Designing a minibinder against an AlpA family regulator

The target is an AlpA family transcriptional regulator from Pseudomonadota.

Target sequence: MLSQSNLSAELERALIDRHGPMLPSRVLWKVLGYSSAAAWRQSIRRQTVPVPIFKLEGRSGYFALSRDVAQWMAQQRMTATEAADQKGGMS

Starting binder: STEKQVLINIARNIQEAIVDVARGDDEEEDGKPAPPLSPAEEREEIEWARQTFKDMLRIILRSD

Co-folded model of the target and the binder:
Amino acid sequence: MLSQSNLSAELERALIDRHGPMLPSRVLWKVLGYSSAAAWRQSIRRQTVPVPIFKLEGRSGYFALSRDVAQWMAQQRMTATEAADQKGGMS
Amino acid sequence: STEKQVLINIARNIQEAIVDVARGDDEEEDGKPAPPLSPAEEREEIEWARQTFKDMLRIILRSD
Repeated sequence: MLSQSNLSAELERALIDRHGPMLPSRVLWKVLGYSSAAAWRQSIRRQTVPVPIFKLEGRSGYFALSRDVAQWMAQQRMTATEAADQKGGMS
Repeated sequence: STEKQVLINIARNIQEAIVDVARGDDEEEDGKPAPPLSPAEEREEIEWARQTFKDMLRIILRSD
């Protein structure tokens, strides 16, 4: 298969080229599919955000690395592929 | 394919998030409004968001 790391690295480069190595909360919550900023804040409180997040000194809100977001994206494809392969593979 | 559609949807979400931020339509984590961009800055950010989506789409469609 085209490797998970190749897909992740290409997606990371696309993000970094135009939007930098880190994504702020105001971008992150829609990227990760939260329905609102309130849902995002609740997920942070419950520690259920699917990528590592961190704070920067002197900056408001949370950030995530574009690398980690790209890796998360690639994992979403892998999850769908594994479900399809499991059904097809059993026949 | 379903796998590619999942990734395309995420790439579209990224484009939409960046456009929302550029237009000042985003919500800050603490509810404070984002600083406004000039009209020229807004157009540039929206164009960059479109190009990012095109690049990601190209990557996704090329992947097997």

All the structures and binding outcomes here are computed, and none is measured.

1. What does N13L do to the starting design, our first reference? Asn13, in the binder's first helix, only grazes target Lys30 and Val31. Prediction: the candidate binds more weakly. The model cannot place it reliably, and the slight original contacts do not explain the loss.

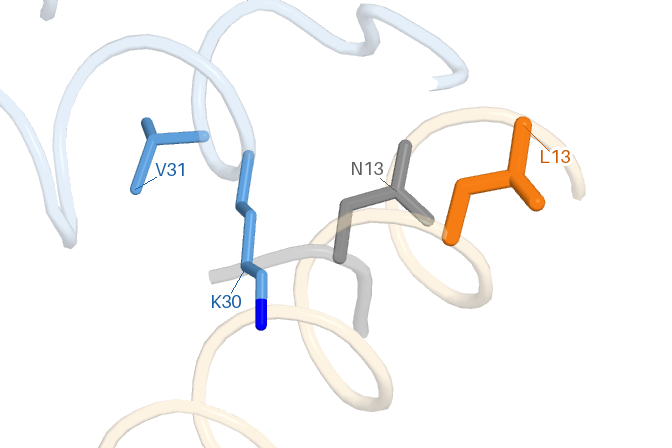
N13L beside target Lys30 and Val31, with the old side chain gray, the new one orange and target residues blue. Throughout, dashed lines are the polar contacts of just the one model drawn; the text counts only contacts that most of the models share.

2. How does E3D/N13S fare? It shortens two first-helix residues: Glu3, which rests against target Arg77, and the lightly engaged Asn13. Prediction: the pair is expected to reduce affinity. No dependable complex emerges. Aspartate may be too short to reach the arginine, but either mutation could be responsible.

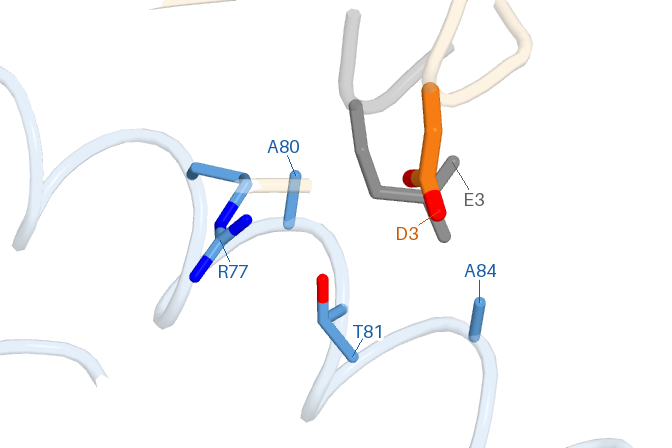
E3D, overlaid on the earlier design's pose, with target Arg77, Ala80, Thr81 and Ala84.

3. What about A11E, where the binder's first helix just brushes target Met73? Prediction: this candidate is less likely to bind, by the model. Its placement is uncertain, but a longer, charged side chain probably sits poorly beside the nonpolar methionine.

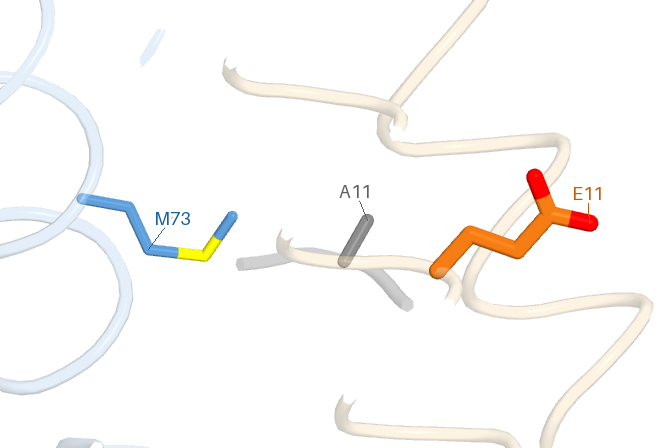
A11E, overlaid on the earlier design's pose, with target Met73.

4. What follows from D26R/S63T? Binder Asp26, in the loop between the helices, touches target Arg26, while Ser63, near the binder's end, hydrogen-bonds to target Arg77. Prediction: the mutations are expected to hurt. The new contacts are unresolved. Two facing arginines might repel, though the threonine could also contribute.

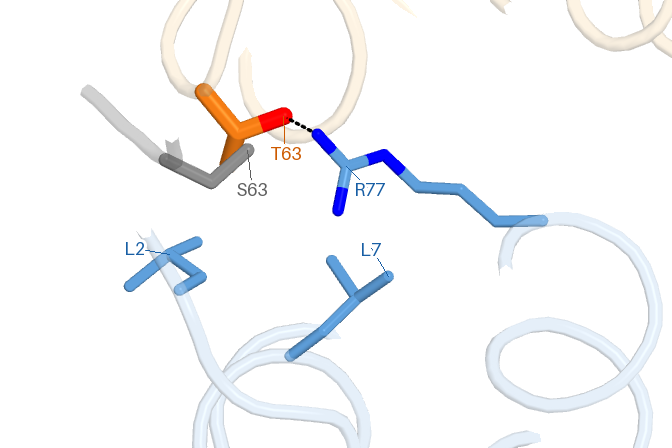
S63T with target Leu2, Leu7 and Arg77.

5. How does D26I, which puts a hydrophobic residue at that loop contact with target Arg26, compare? Prediction: binding is diminished. The model gives no trustworthy arrangement. A bulky side chain that branches next to the backbone may restrict how the loop bends.

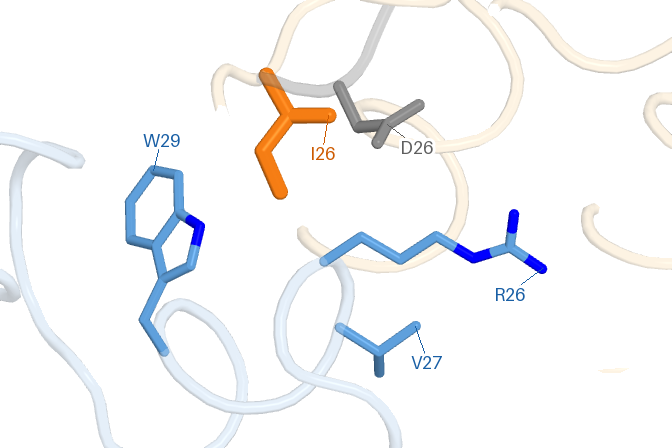
D26I with target Arg26, Val27 and Trp29.

6. What happens with E27I, at a loop glutamate lying against target Ala37? Prediction: the mutation is expected to reduce affinity. Where the isoleucine ends up is unclear. Although its neighbor on the target is nonpolar, this loop position may prefer a polar or acidic residue.

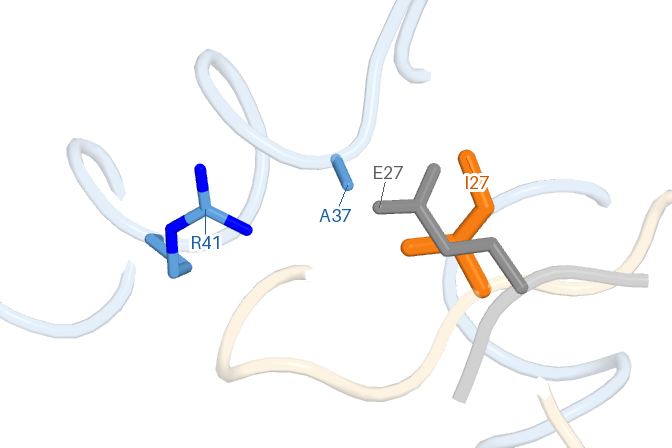
E27I with target Ala37 and Arg41.

7. What is the effect of E29D? Binder Glu29, also in the loop, hydrogen-bonds to target Ser25 and nestles against it and Gly61. Prediction: the candidate binds more weakly, and no clear binding mode appears. Since the charge is unchanged, the extra carbon of glutamate probably supplies necessary reach.

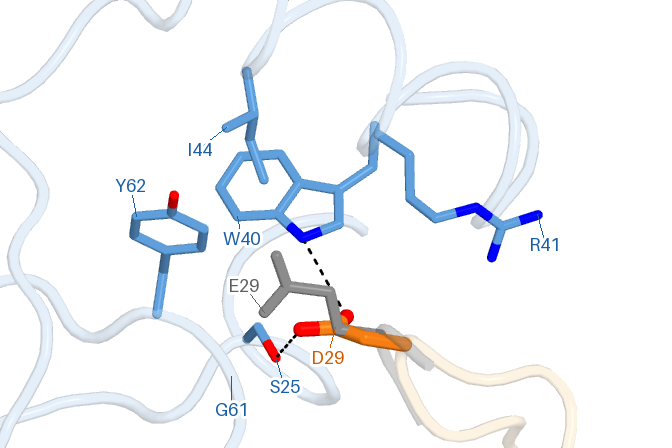
E29D with target Ser25, Trp40, Arg41, Ile44, Gly61 and Tyr62.

8. Where does E3V/M56L land? Binder Glu3 meets target Arg77, and Met56, in the second helix, sits among target Leu11, Ala14, Leu15 and Met73. Prediction: the pair is expected to hurt. The complex is too uncertain to read. Leucine may fit this hydrophobic patch less well than flexible methionine, or losing the acid near the arginine may matter.

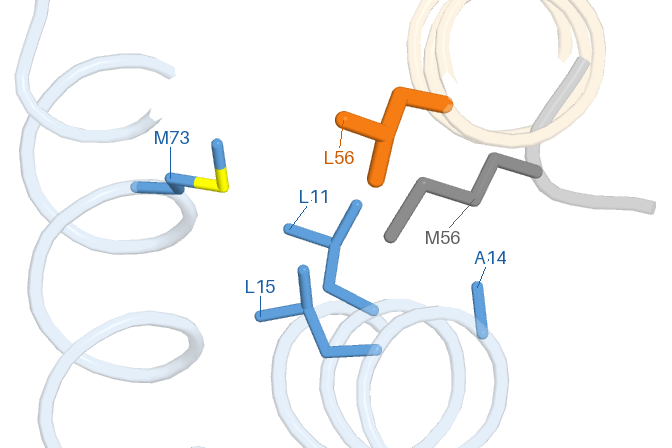
M56L with target Leu11, Ala14, Leu15 and Met73.

9. What does I14E do? Ile14, midway along the binder's first helix, contacts target Leu15, Val31 and Met73. Prediction: the model makes this candidate less likely to bind and cannot dock it convincingly. Burying a carboxylate among these nonpolar residues would presumably strip away its water without offering a partner.

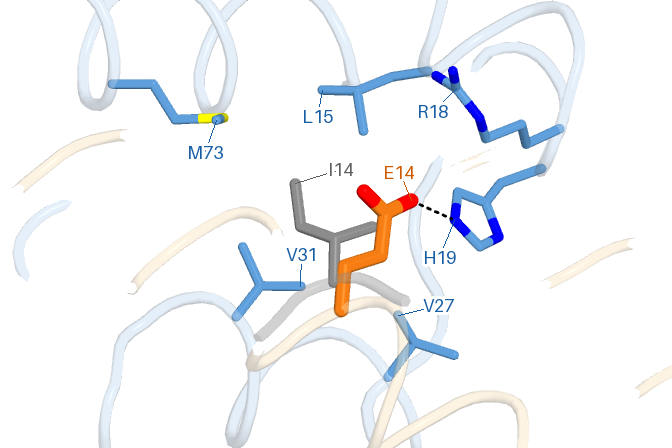
I14E with target Leu15, Arg18, His19, Val27, Val31 and Met73.

10. And I18Y, one helical turn along, where binder Ile18 leans on target His19? Prediction: the candidate binds much more tightly and becomes the reference. Tyr18 keeps that contact and adds target Val27, while binder Ser63 picks up target Leu2. The ring probably helps by bridging the histidine and valine with one broad surface.

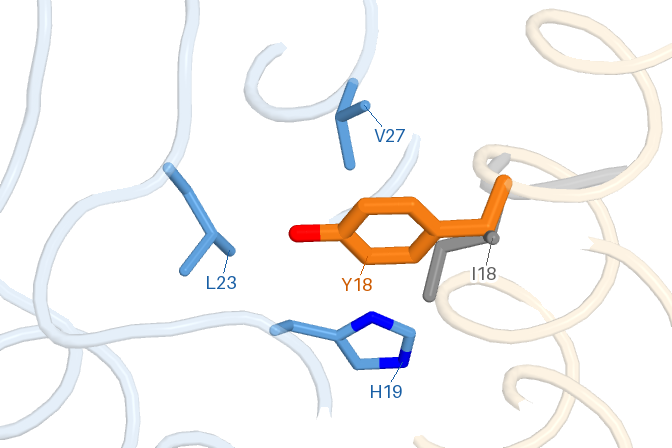
I18Y with target His19, Leu23 and Val27.

11. How does Y18S fare, putting serine where the tyrosine spans target His19 and Val27? Prediction: it is expected to reduce affinity sharply, so Tyr18 stays. No reliable structure results. Serine offers a hydroxyl but little else, suggesting that the tyrosine's reach and carbon surface are what count.

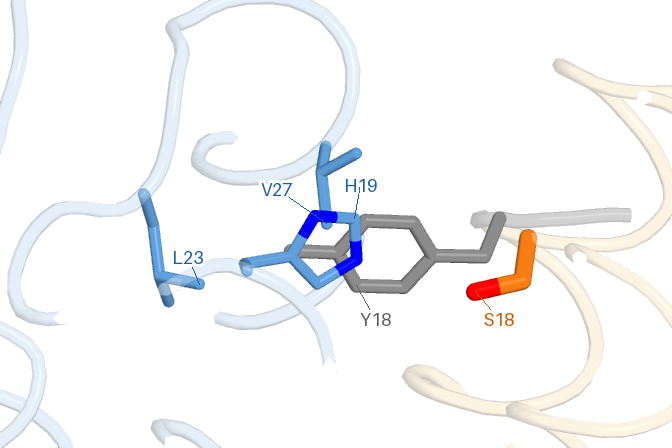
Y18S with target His19, Leu23 and Val27.

12. What comes of E27D? In the reference, binder Glu27 touches target Trp29 and Ala37. Prediction: binding is about the same, and the mutation is not kept. Asp27 still meets target Trp29 and hydrogen-bonds to the backbone of Ala37. Binder Ile14 and Ser63 lose touch with target Met73 and Leu2, respectively, so gains and losses may cancel.

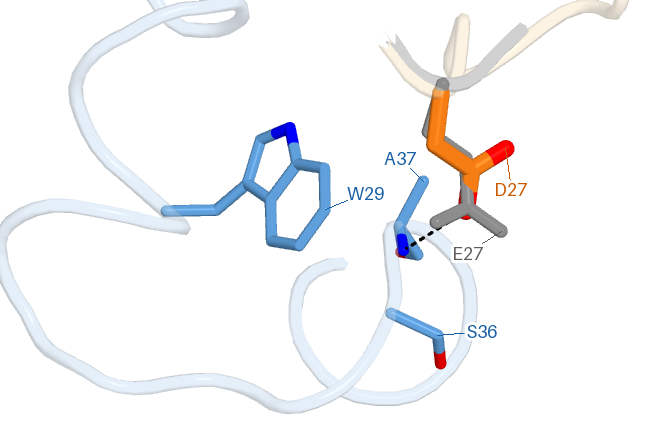
E27D with target Trp29, Ser36 and Ala37.

13. What about D26A, at a loop aspartate that now only skims target Arg26? Prediction: it boosts binding and joins Tyr18 in the reference. Binder Ala26 has equally little contact with the arginine, so contacts do not explain the gain. Given the isoleucine result, a small, uncharged residue may suit the loop's shape.

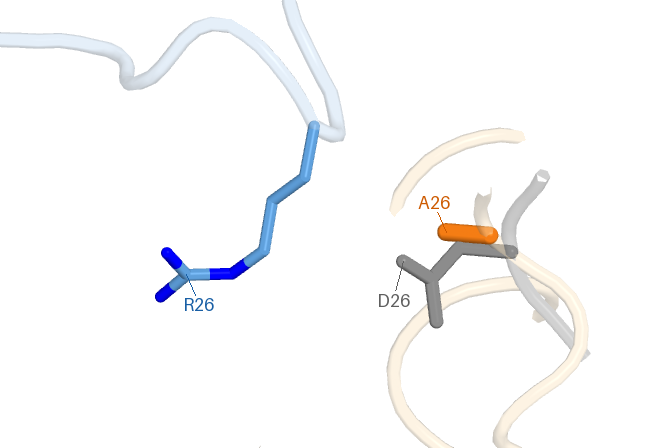
D26A with target Arg26.

14. How does I10R/E29N compare? Ile10, in the first helix, lies against target Trp72, Met73 and Gln76. Binder Glu29 touches target Gly61 and hydrogen-bonds to Ser25 and the Tyr62 backbone. Prediction: the candidate is far less likely to bind, by the model, and has no settled position. Adding charge at a largely hydrophobic site and removing the loop's acid are both plausible causes.

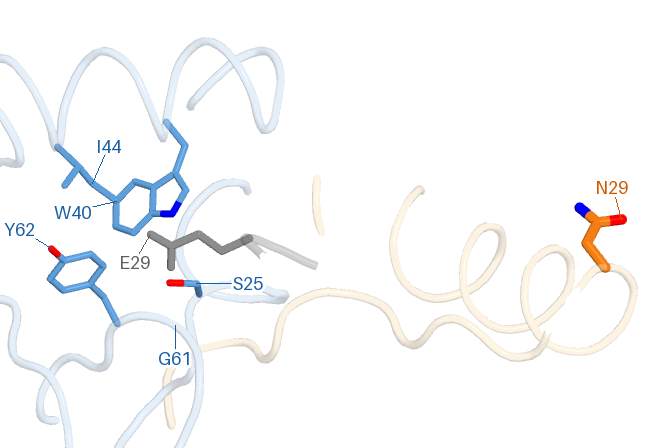
E29N, overlaid on the earlier design's pose, with target Ser25, Trp40, Ile44, Gly61 and Tyr62.

15. What happens with E28D/W48Q? Loop residue Glu28 hardly meets target Arg26, while Trp48, in the second helix, rests on target Arg18 and hydrogen-bonds to its backbone. Prediction: the pair is expected to enhance affinity greatly, and both mutations enter the reference. Asp28 forms a salt bridge with target Arg26 and a hydrogen bond with Ser60, and binder Gln48 hydrogen-bonds to target Arg18. Target Arg26 also gains contact with binder Ala26 and hydrogen bonds to the backbones of binder Lys32 and Pro33, though Glu29 loses its packing against target Ser25. The shorter acid may gather the loop around the arginine, but neither mutation is tested alone.

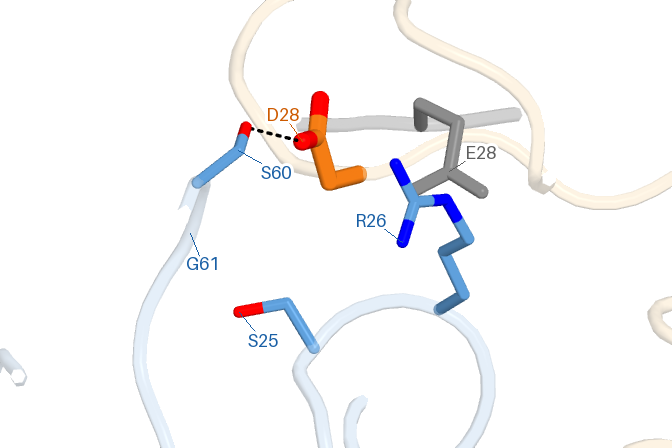
E28D with target Ser25, Arg26, Ser60 and Gly61.

16. What does Y18H do, exchanging one ring for another against target His19 and Val27? Prediction: the candidate binds much more weakly. Binder His18 keeps both contacts and adds a hydrogen bond to target His19, but hydrogen bonds disappear between binder Glu29 and target Trp40, and between the binder's Pro33 backbone and target Arg26. A smaller, more polar ring probably covers this site poorly, even with an extra bond.

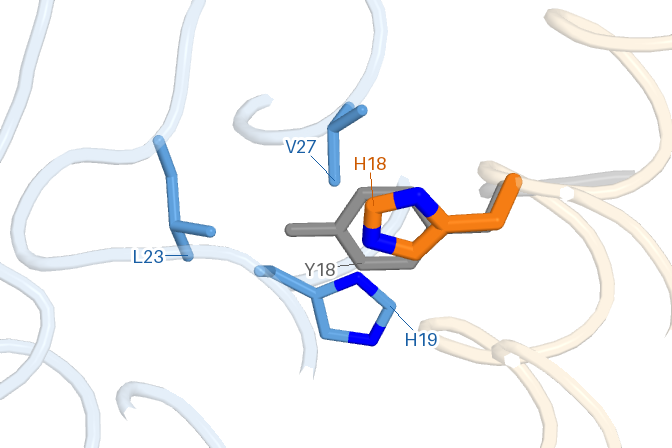
Y18H with target His19, Leu23 and Val27.

17. What is the effect of I10W, where the binder's isoleucine meets target Trp72, Met73 and Gln76? Prediction: it is expected to hurt badly. The model finds no convincing fit. Tryptophan is also hydrophobic, so its bulk is the likelier problem, perhaps holding the helix away from the target.

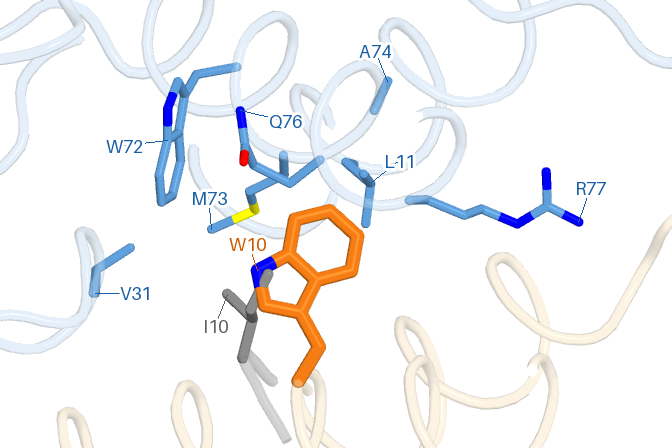
I10W with target residues including Trp72, Met73 and Gln76.

18. How does Y18L fare, removing the aromatic ring that lies across target His19 and Val27? Prediction: affinity is essentially unchanged, and the reference keeps tyrosine. Leu18 reaches both target residues, so a ring appears unnecessary. Ample nonpolar surface in a suitable shape may be enough, since leucine branches farther from the backbone than the original isoleucine.

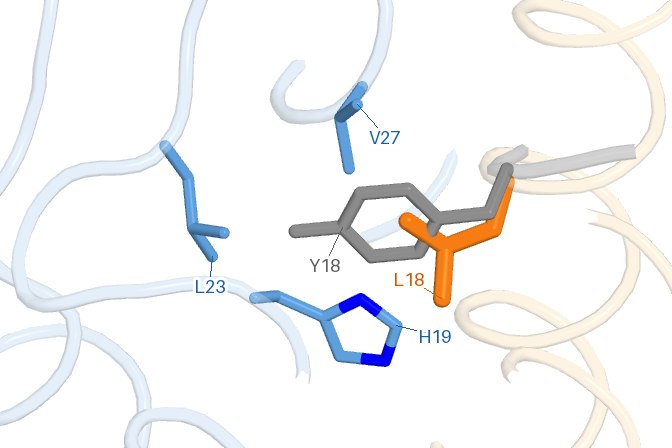
Y18L with target His19, Leu23 and Val27.

19. What follows from A26E/Q48W? Binder Ala26 sits against target Arg26, and binder Gln48 hydrogen-bonds to target Arg18. Prediction: binding is greatly diminished. Glu26 touches target Trp29 and forms a salt bridge with Lys30, Trp48 rests on target Arg18 without a hydrogen bond, and binder Asp30 bonds to target Ser60. However, the loop loses hydrogen bonds from its Glu27 backbone, Glu29 and Pro33 backbone to target Trp29, Trp40 and Arg26, respectively. The glutamate may pull the loop out of position, though the tryptophan could share the blame.

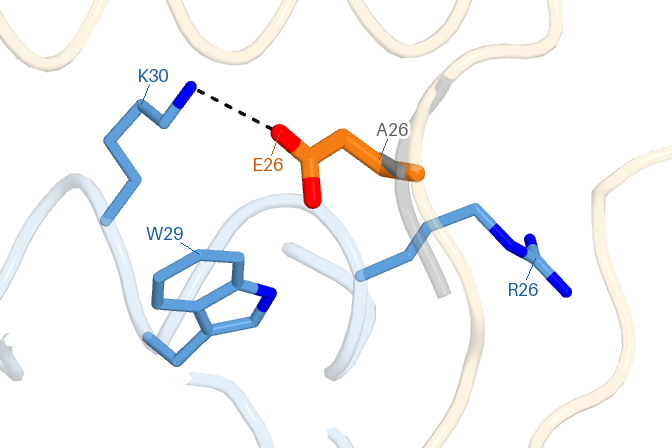
A26E with target Arg26, Trp29 and Lys30.

The best design overall is candidate 15, carrying I18Y/D26A/E28D/W48Q, and it is predicted to bind far more tightly than the start.

Final binder: STEKQVLINIARNIQEAYVDVARGDAEDEDGKPAPPLSPAEEREEIEQARQTFKDMLRIILRSD

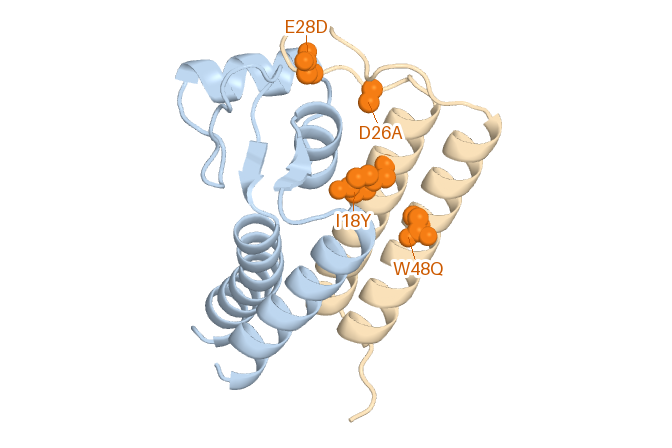
The final complex, with the target pale blue, the binder pale orange and side chains that differ from the start as orange spheres.

For this target, the predictions favor a closely fitted hydrophobic center. Binder Leu7, Ile10, Ile14 and Met56 surround target Met73 and extend over its neighbors, including Leu15, Val31 and Trp72. Binder position 18 does best with tyrosine or leucine, either of which spans target His19 and Val27.

Around that center, the modelled complex pairs opposite charges: binder Asp20, Asp28, Asp55 and Arg62 meet target Lys30, Arg26, Arg18 and Glu10, respectively. In the binder's loop, the predictions favor a small alanine at 26, either acid at 27 and the full length of glutamate at 29, which reaches target Ser25, Trp40 and Tyr62. Binder Asp28 and Gln48 are favored as a pair.

The predictions argue against putting an acid at binder position 11 or 14, tryptophan at 10, leucine at 13, serine or histidine at 18, or isoleucine at 26 or 27. They also suggest judging each new hydrogen bond or salt bridge by what happens around it, because a candidate can gain one while its loop loses hold elsewhere.